# Substitutions in a minibinder against Ephrin-A5

The target was the receptor-binding domain of mouse Ephrin-A5.

Target sequence: ADRYAVYWNSSNPRFQRGDYHIDVCINDYLDVFCPHYEDSVPEDKTERYVLYMVNFDGYSACDHTSKGFKRWECNRPHSPNGPLKFSEKFQLFTPFSLGFEFRPGREYFYISSAIPDNGRRSCLKLKVFVRPTN

Starting binder sequence: GPKFFSFREKKRLAREILKSYRRYKRENPQEFGGQEENLFQTFNLFLTDFFEERGLRVSLRQLEEILKILGEEDPSLKEFLERFFEFLRRNQ

Predicted structure:
């Protein structure tokens, strides 16, 4: 199984292009790394986010409020162990239902909202395509 | 389908889960710095991988029983495990 690292911050050039995507196989992992800063950086100068899984309309509009499902909070910009790390496994079936079940040949979408909410001046979003099985 | 587990098997699994979880936390500290809901997501993924690696399927009721035993083996986890299971149940 492969792992795909995504550094979730506005300075990541992949997000600046607006078409960040990854192609994964079933049982691969997405590893999201939150923004992280030296203790000397004041909290009001840090990026903090809530990440959501959304449908295509939410992805296109950068809007989690209609049908978004909250996944993770990037709210520890000075975490002593470095950036918070959250993982998604692209599994067909989940025995315990806190994760999502993913289907080959489909697209899935993640967006974030800022903490505190400052309007949508920029949108960090990620598209994930799950490759078809043979 | 889910295997029926005896009390002895549940106790053995609880002890294995505890040992594996402690190692996982030691090796993956970046996954444990967040708020409680983030920790629930991390623990859920850990359990998913734990059972999948062993080829085991567990019903929700059996998981509850195993987690109760785990909380008796390590009382510092008991409240976390109770809230985790309640969160899991609500998100079915």
């Amino acid at each position: 199984a492969d792992r795909y690292a995504v550094y979730w911050n506005s300075s990541n050039p992949r997000f600046q292009r607006g078409d960040y995507h990854i192609d994964v196989c079933i049982n691969d992992y997405l590893d999201v790394f939150c923004p992280h800063y030296e203790d000397s950086v004041p909290e009001d100068k840090t990026e903090r986010y809530v990440l959501y899984m959304v449908n295509f309309d939410g992805y296109s509009a950068c809007d989690h409020t209609s049908k978004g499902f909250k996944r993770w909070e990037c709210n520890r910009p000075h975490s002593p162990n470095g950036p918070l790390k959250f993982s998604e496994k692209f599994q067909l079936f989940t025995p315990f239902s806190l994760g999502f079940e993913f289907r080959p040949g489909r697209e899935y979408f993640y967006i974030s909202s800022a903490i505190p909410d400052n309007g949508r001046r920029s949108c960090l979003k990620l598209k994930v395509f799950v490759r078809p099985t043979n | 389908g889910p295997k029926f587990f005896s009390f002895r098997e549940k106790k053995r699994l609880a002890r294995e889960i505890l040992k594996s979880y402690r190692r996982y936390k030691r090796e993956n500290p970046q996954e444990f710095g967040g708020q409680e809901e983030n920790l629930f997501q991390t623990f859920n993924l850990f359990l998913t991988d734990f059972f999948e690696e062993r080829g085991l399927r567990v019903s929700l009721r059996q998981l509850e029983e195993i987690l109760k035993i785990l909380g008796e083996e390590d009382p510092s986890l008991k409240e976390f495990l109770e809230r985790f299971f309640e969160f899991l149940r609500r998100n079915q």

All structures and effects on binding described here were computed by a structure prediction model, not measured in an experiment.

## N44M

Predicted binding was reduced by N44M. In binder helix 2, Asn44 had rested against target Leu98, whereas methionine only grazed target Phe96. Binder Phe87 and Asn91 also lost contact with Leu98, suggesting that the longer side chain disturbed the surrounding packing.

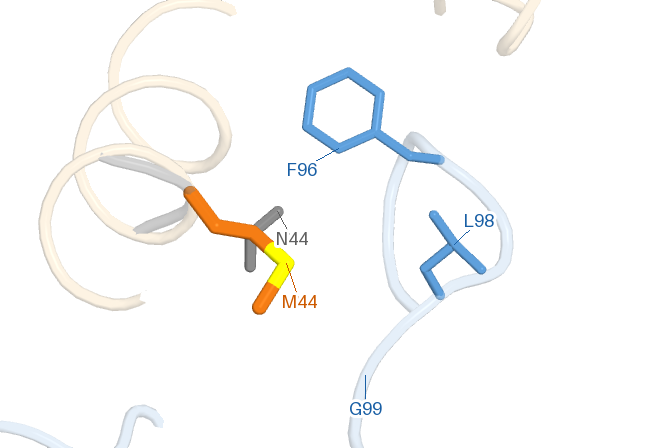
N44M, with the old side chain in gray, the new one in orange, and target Phe96, Leu98 and Gly99 in blue. The close-ups each come from a single predicted structure, whose polar contacts are dashed; the discussion ignores those that don't recur across predictions.

## Q41R

Q41R gave higher predicted affinity and was carried forward. Binder Gln41, in helix 2, had hydrogen-bonded to target Arg71; arginine bonded to the backbone of both Arg71 and target Leu98. Its reach and hydrogen-bond donors apparently outweighed the cost of bringing two positive charges together.

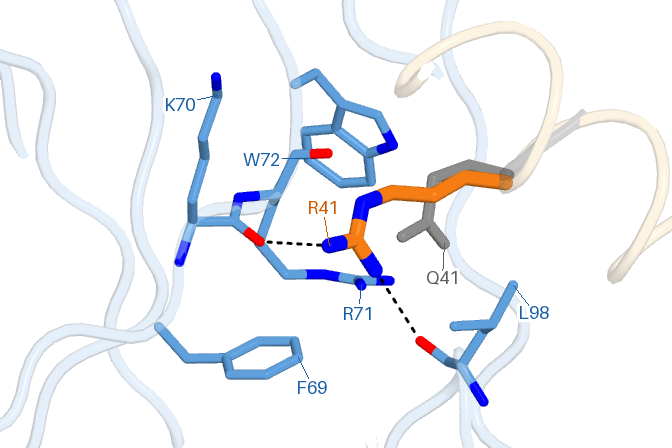
Q41R with target Lys70, Arg71, Trp72 and Leu98.

## Q30Y

With Q30Y, predicted binding fell far below that of the best design so far. Gln30, in a binder loop, had hydrogen-bonded to the backbone of target Pro83 and paired its own backbone with that of target Lys85. The variant could not be placed reliably on the target, leaving tyrosine's contacts unknown.

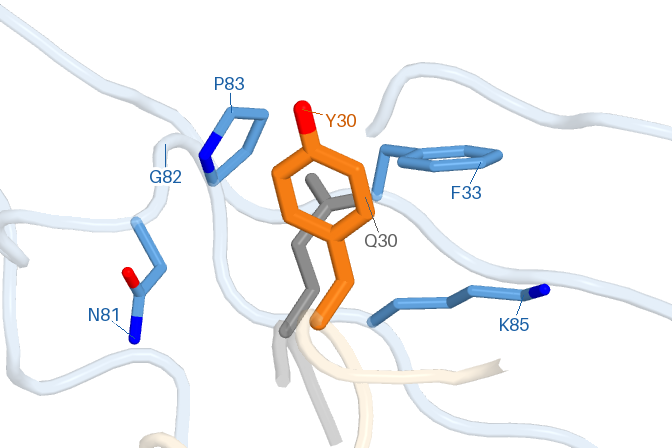
Q30Y with target Asn81, Pro83 and Lys85.

## Q92Y

The modelled interaction got weaker with Q92Y. The binder's terminal Gln92 had hydrogen-bonded to target Ser97. Tyrosine lay against target Pro95, Phe96 and Ser97 and bonded to their backbone. Elsewhere, however, binder Glu37 lost its salt bridge to target Lys70, and binder Asn38 its bond to target Glu73, possibly offsetting the local gain.

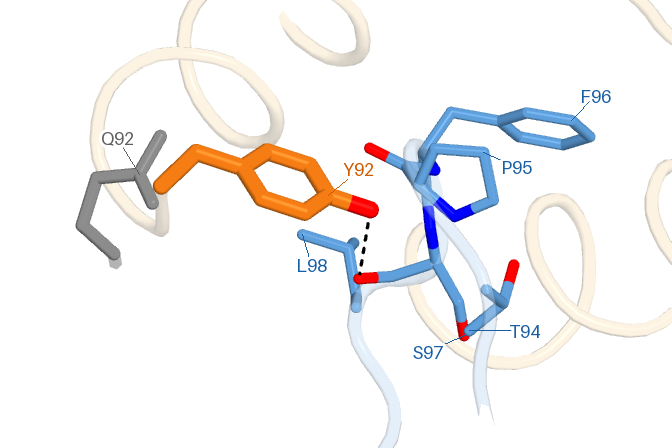
Q92Y beside target Pro95, Phe96 and Ser97.

## L63F

L63F left predicted binding essentially unchanged and was not kept. Both leucine and phenylalanine at this helix 3 position contacted target Phe96. Binder Val58 gained contact with that ring while binder Asn91 lost target Leu98, so the larger hydrophobic group seemed tolerated without adding anything overall.

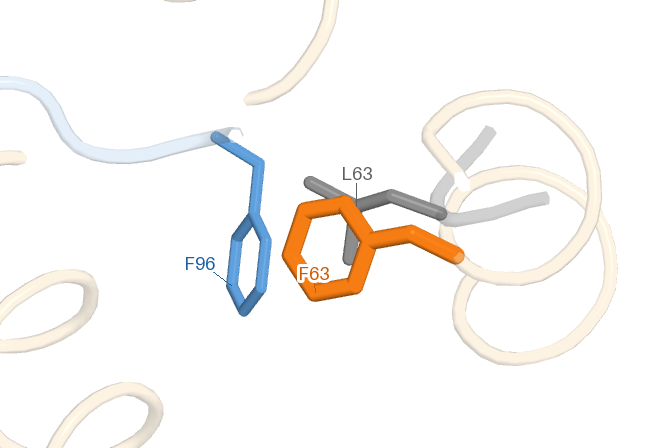
L63F beside target Phe96.

## L45D

The L45D variant was expected to be a much weaker binder. Leu45, in binder helix 2, had packed against target Ser87 and Lys89, but aspartate scarcely reached Ser87. Binder Asp49 also lost its bonds to target Tyr29 and Lys89. A short, charged group was probably a poor replacement for leucine's nonpolar surface, even beside a lysine.

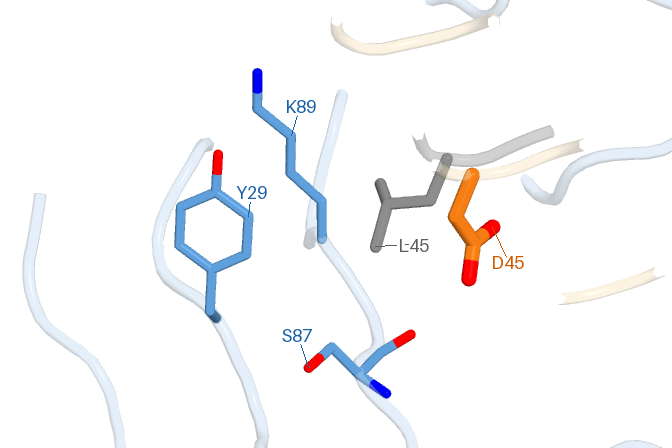
L45D with target Tyr29, Ser87 and Lys89.

## N91S

Predicted affinity stayed about the same with N91S, which was not adopted. Asn91, in binder helix 4, had leaned on target Leu98, while serine only brushed it and target Ser97. That packing thus appeared dispensable, as did binder Arg41's bond to the Leu98 backbone, which also disappeared.

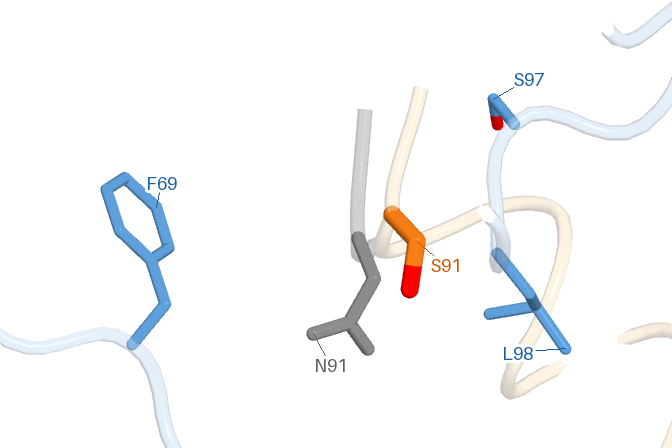
N91S with target Phe69, Ser97 and Leu98.

## N44F

N44F lowered predicted affinity. Phenylalanine extended binder Asn44's contact with target Leu98 to target Phe96 and Gly99. Yet binder Leu45 lost target Lys89, and binder Phe87 lost Leu98. As with methionine, the added bulk may have come at its neighbours' expense.

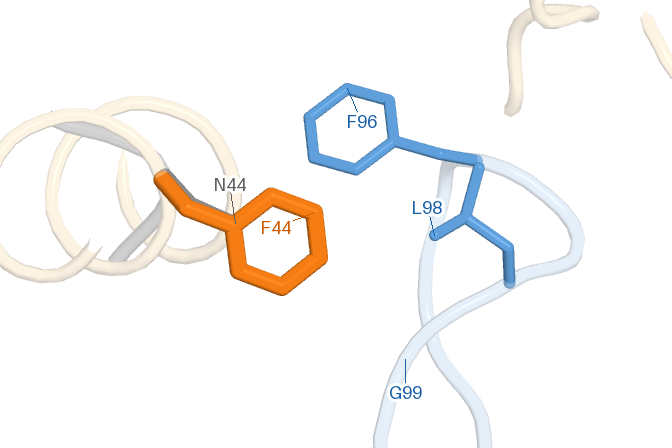
N44F with target Phe96, Leu98 and Gly99.

## N44Y

N44Y was also expected to reduce affinity. Where binder Asn44 had packed against target Leu98, tyrosine hydrogen-bonded to that residue's backbone and contacted target Phe96. Binder Phe87 and Leu88 lost Leu98 and Phe96, respectively, again suggesting that a large side chain here interfered with helix 4.

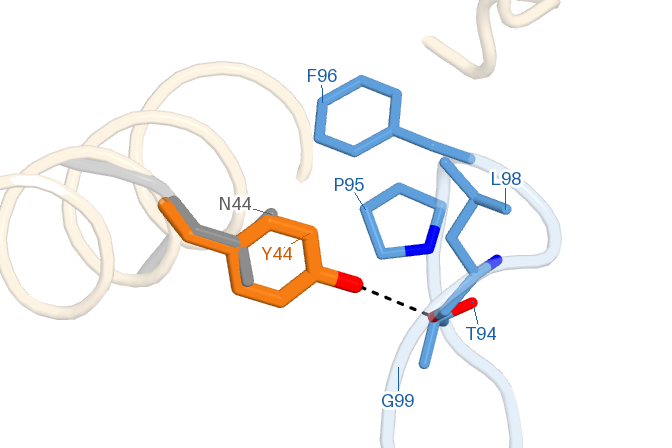
N44Y with target Pro95, Phe96 and Leu98.

## Q35T

Predicted binding improved with Q35T, making Q41R/Q35T the best design so far. In the binder loop, Gln35 had made only glancing contact with target Glu73 and Asn75, whereas threonine settled against Glu73. Its short, branched side chain may have fitted more snugly, and the gain came despite the loss of binder Glu37's salt bridge to target Lys70.

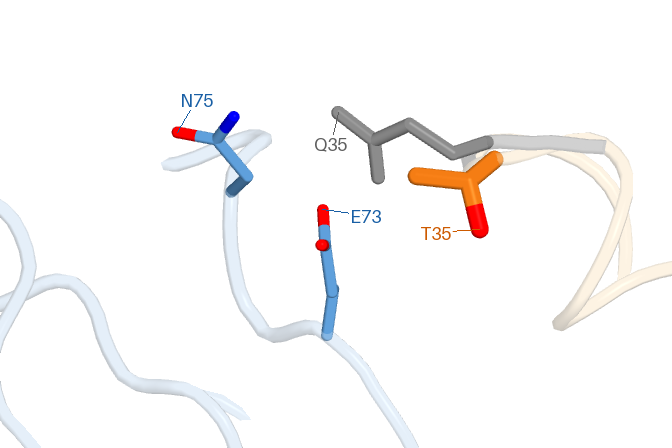
Q35T beside target Glu73 and Asn75.

## G34I

G34I made the modelled interaction much weaker. Binder Gly34 had hardly touched target Leu84. Isoleucine reached target Arg76, but in the same binder loop, Gln30 lost its hold on target Pro83 and Thr35 left target Glu73. The loop probably needed glycine's small size or backbone freedom to seat these neighbours.

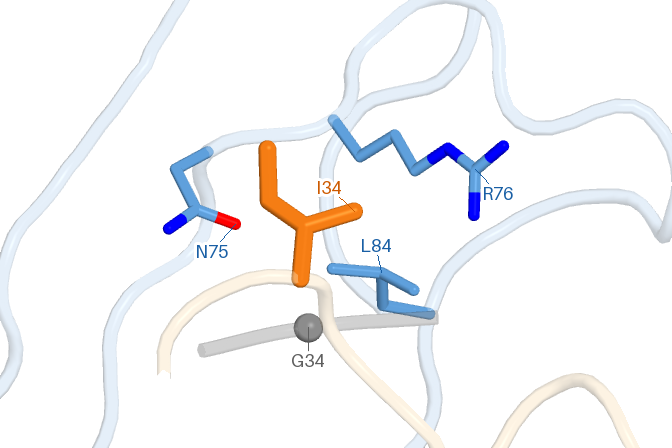
G34I with target Asn75, Arg76 and Leu84.

## Q30Y on the Q41R/Q35T design

Repeated with Thr35 in the binder, Q30Y again greatly reduced predicted binding. Binder Gln30 had packed against target Pro83 and bonded to the backbone there and at target Lys85. No trustworthy arrangement of the complex emerged with tyrosine, so a poor fit for the ring was plausible but unconfirmed.

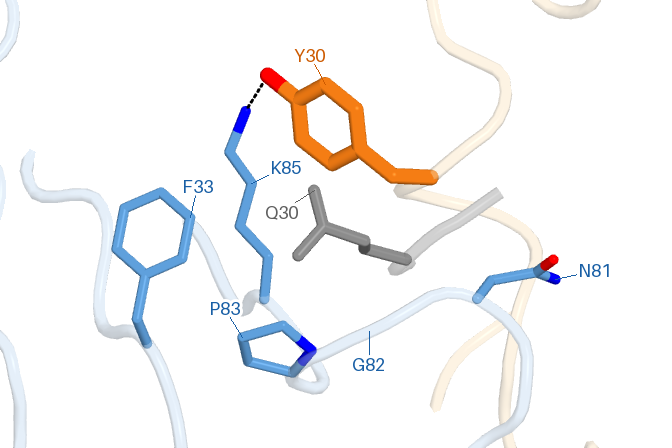
Q30Y with target Phe33, Gly82, Pro83 and Lys85.

## F87L

F87L had little effect on predicted affinity, and Phe87 was retained in binder helix 4. Leucine preserved the contact with target Leu98, while binder Leu88 traded its own Leu98 contact for a backbone hydrogen bond to target Ser97. An aliphatic side chain seemed to serve as well as a ring.

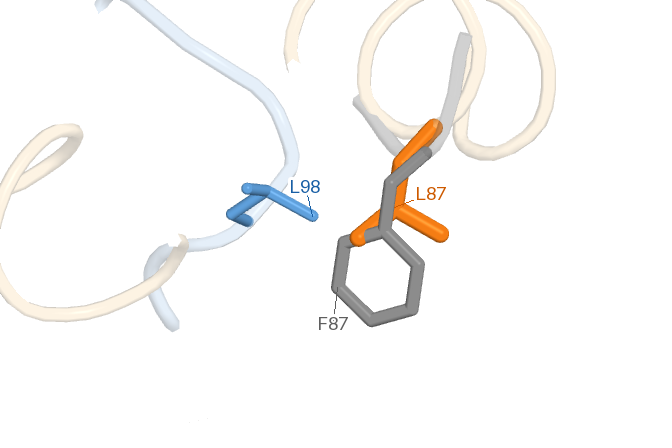
F87L beside target Leu98.

## N44S

Predicted binding was about unchanged by N44S, which was not carried forward. Like binder Asn44, serine sat against target Leu98. Unlike methionine, phenylalanine and tyrosine, it let binder Phe87 keep its contact with Leu98, supporting the inference that size limited this position.

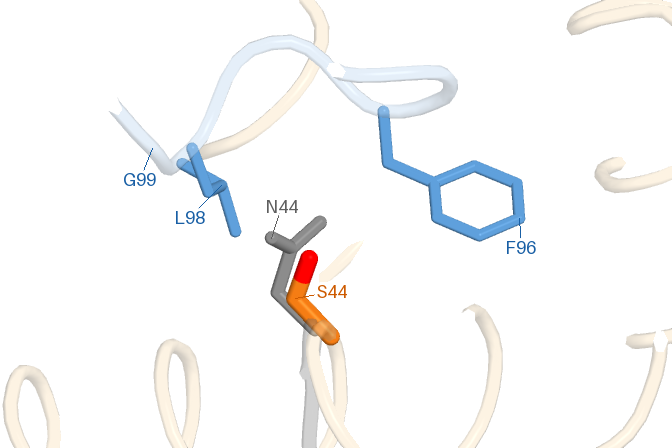
N44S with target Phe96, Leu98 and Gly99.

## N38H

The N38H variant had lower predicted affinity. In binder helix 2, histidine kept asparagine's contact with target Phe86, but hydrogen-bonded to the target backbone at Lys85 instead of Glu73. Binder Thr35, Arg41 and Leu45 lost interactions with target Glu73, Arg71 and Ser87, respectively, perhaps because the ring shifted the helix.

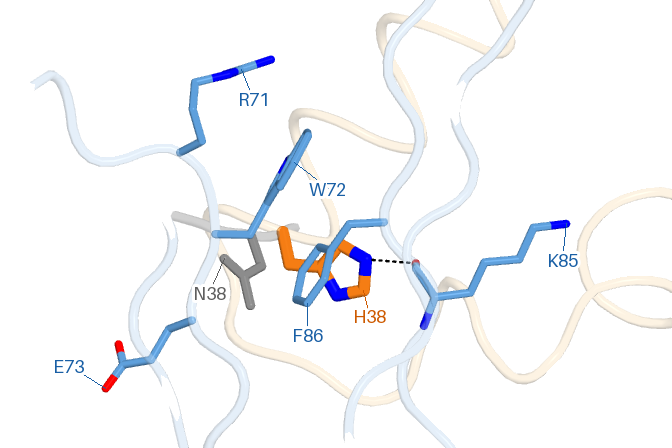
N38H with target Glu73, Lys85 and Phe86.

## N91L

N91L weakened the modelled interaction. Leucine contacted target Leu98 just as binder Asn91 had. Binder Asn44 gained hydrogen bonds to target Ser97 and Leu98, while binder Gln30 and Val58 lost packing against target Pro83 and Phe96, respectively. These mixed changes did not clearly explain the result.

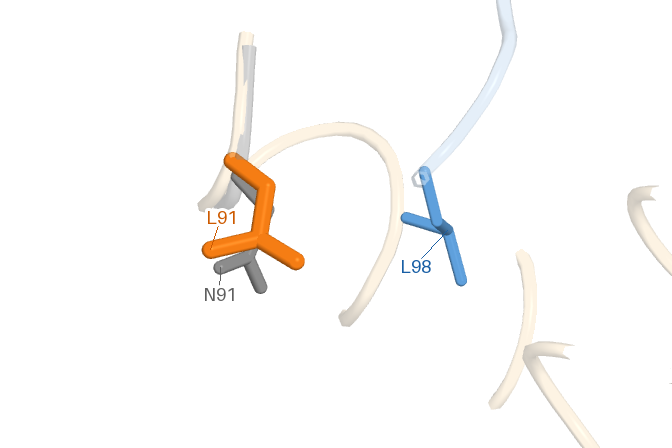
N91L beside target Leu98.

## E52D

E52D was expected to enhance affinity and joined the best design so far. Both acids at this helix 2 position formed a salt bridge with target Lys89. With aspartate, binder Arg41 gained a bond to the backbone of target Lys70 and packing against target Trp72, and binder Asp49 packed against target Tyr29. The shorter side chain may have let the helix sit closer.

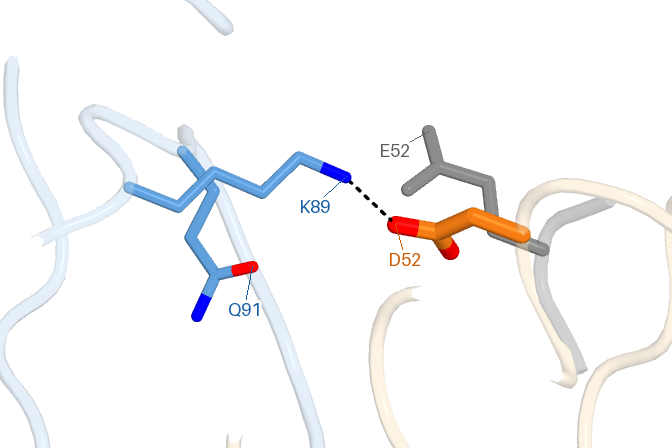
E52D with target Lys89 and Gln91.

## D49V

With D49V, predicted binding remained about the same, so Asp49 stayed in binder helix 2. Aspartate had provided a hydrogen bond and packing to target Tyr29 and a salt bridge to target Lys89; valine merely skimmed Tyr29. Either those interactions contributed little, or new contacts from binder Arg41 and Asn44 to target Phe69 and Phe96 compensated.

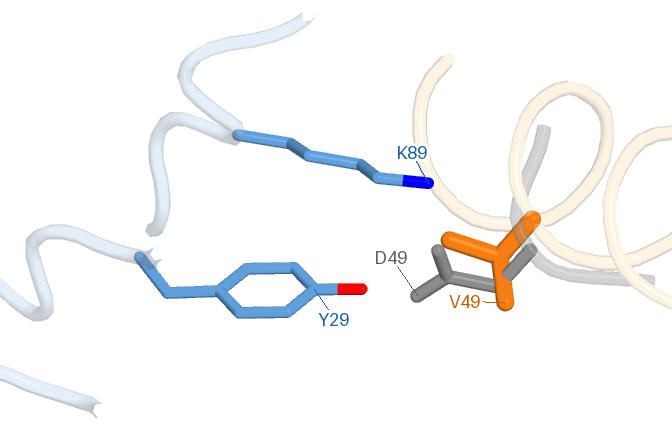
D49V with target Tyr29 and Lys89.

## The final design: Q35T/Q41R/E52D

The best design overall carried Q35T/Q41R/E52D. Its interface was modelled with confidence, and its predicted binding was greatly improved over the start.

Final binder sequence: GPKFFSFREKKRLAREILKSYRRYKRENPQEFGGTEENLFRTFNLFLTDFFDERGLRVSLRQLEEILKILGEEDPSLKEFLERFFEFLRRNQ

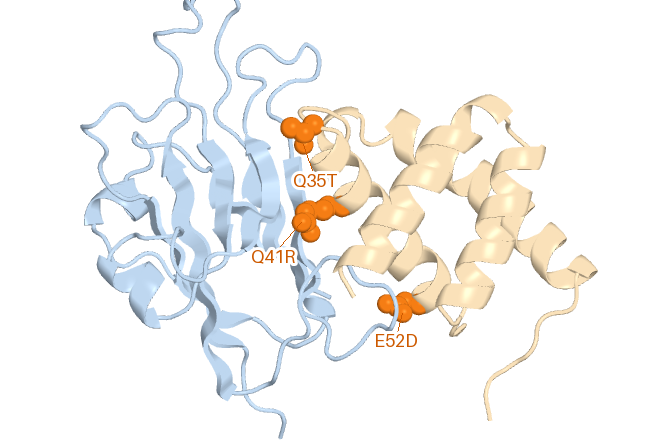
The final complex, with the target pale blue, the binder pale orange and the Q35T/Q41R/E52D side chains as orange spheres.

## What Ephrin-A5 wants from a binder

The predictions favored a binder loop with Gln30 bonded to the target backbone, glycine at 34 and a compact threonine at 35 against target Glu73. On helix 2, they favored hydrogen-bond donors, Asn38 and Arg41, facing the target backbone at Lys70, Arg71 and Glu73, followed by nonpolar Leu45 over target Ser87 and a short acid at 52 paired with target Lys89.

Target Phe96 and Leu98 were covered by the binder's hydrophobic Phe51, Val58, Leu63, Phe87 and Leu88, with a small polar residue preferred at 44. Hydrophobic exchanges at binder positions 63 and 87, valine at 49 and serine at 91 were tolerated.

The predictions most strongly disfavored tyrosine at binder position 30, isoleucine at 34 and aspartate at 45. They also argued against bulky residues at 44, histidine at 38, leucine at 91 and tyrosine at 92: a larger side chain often gained contacts of its own while costing others across the interface.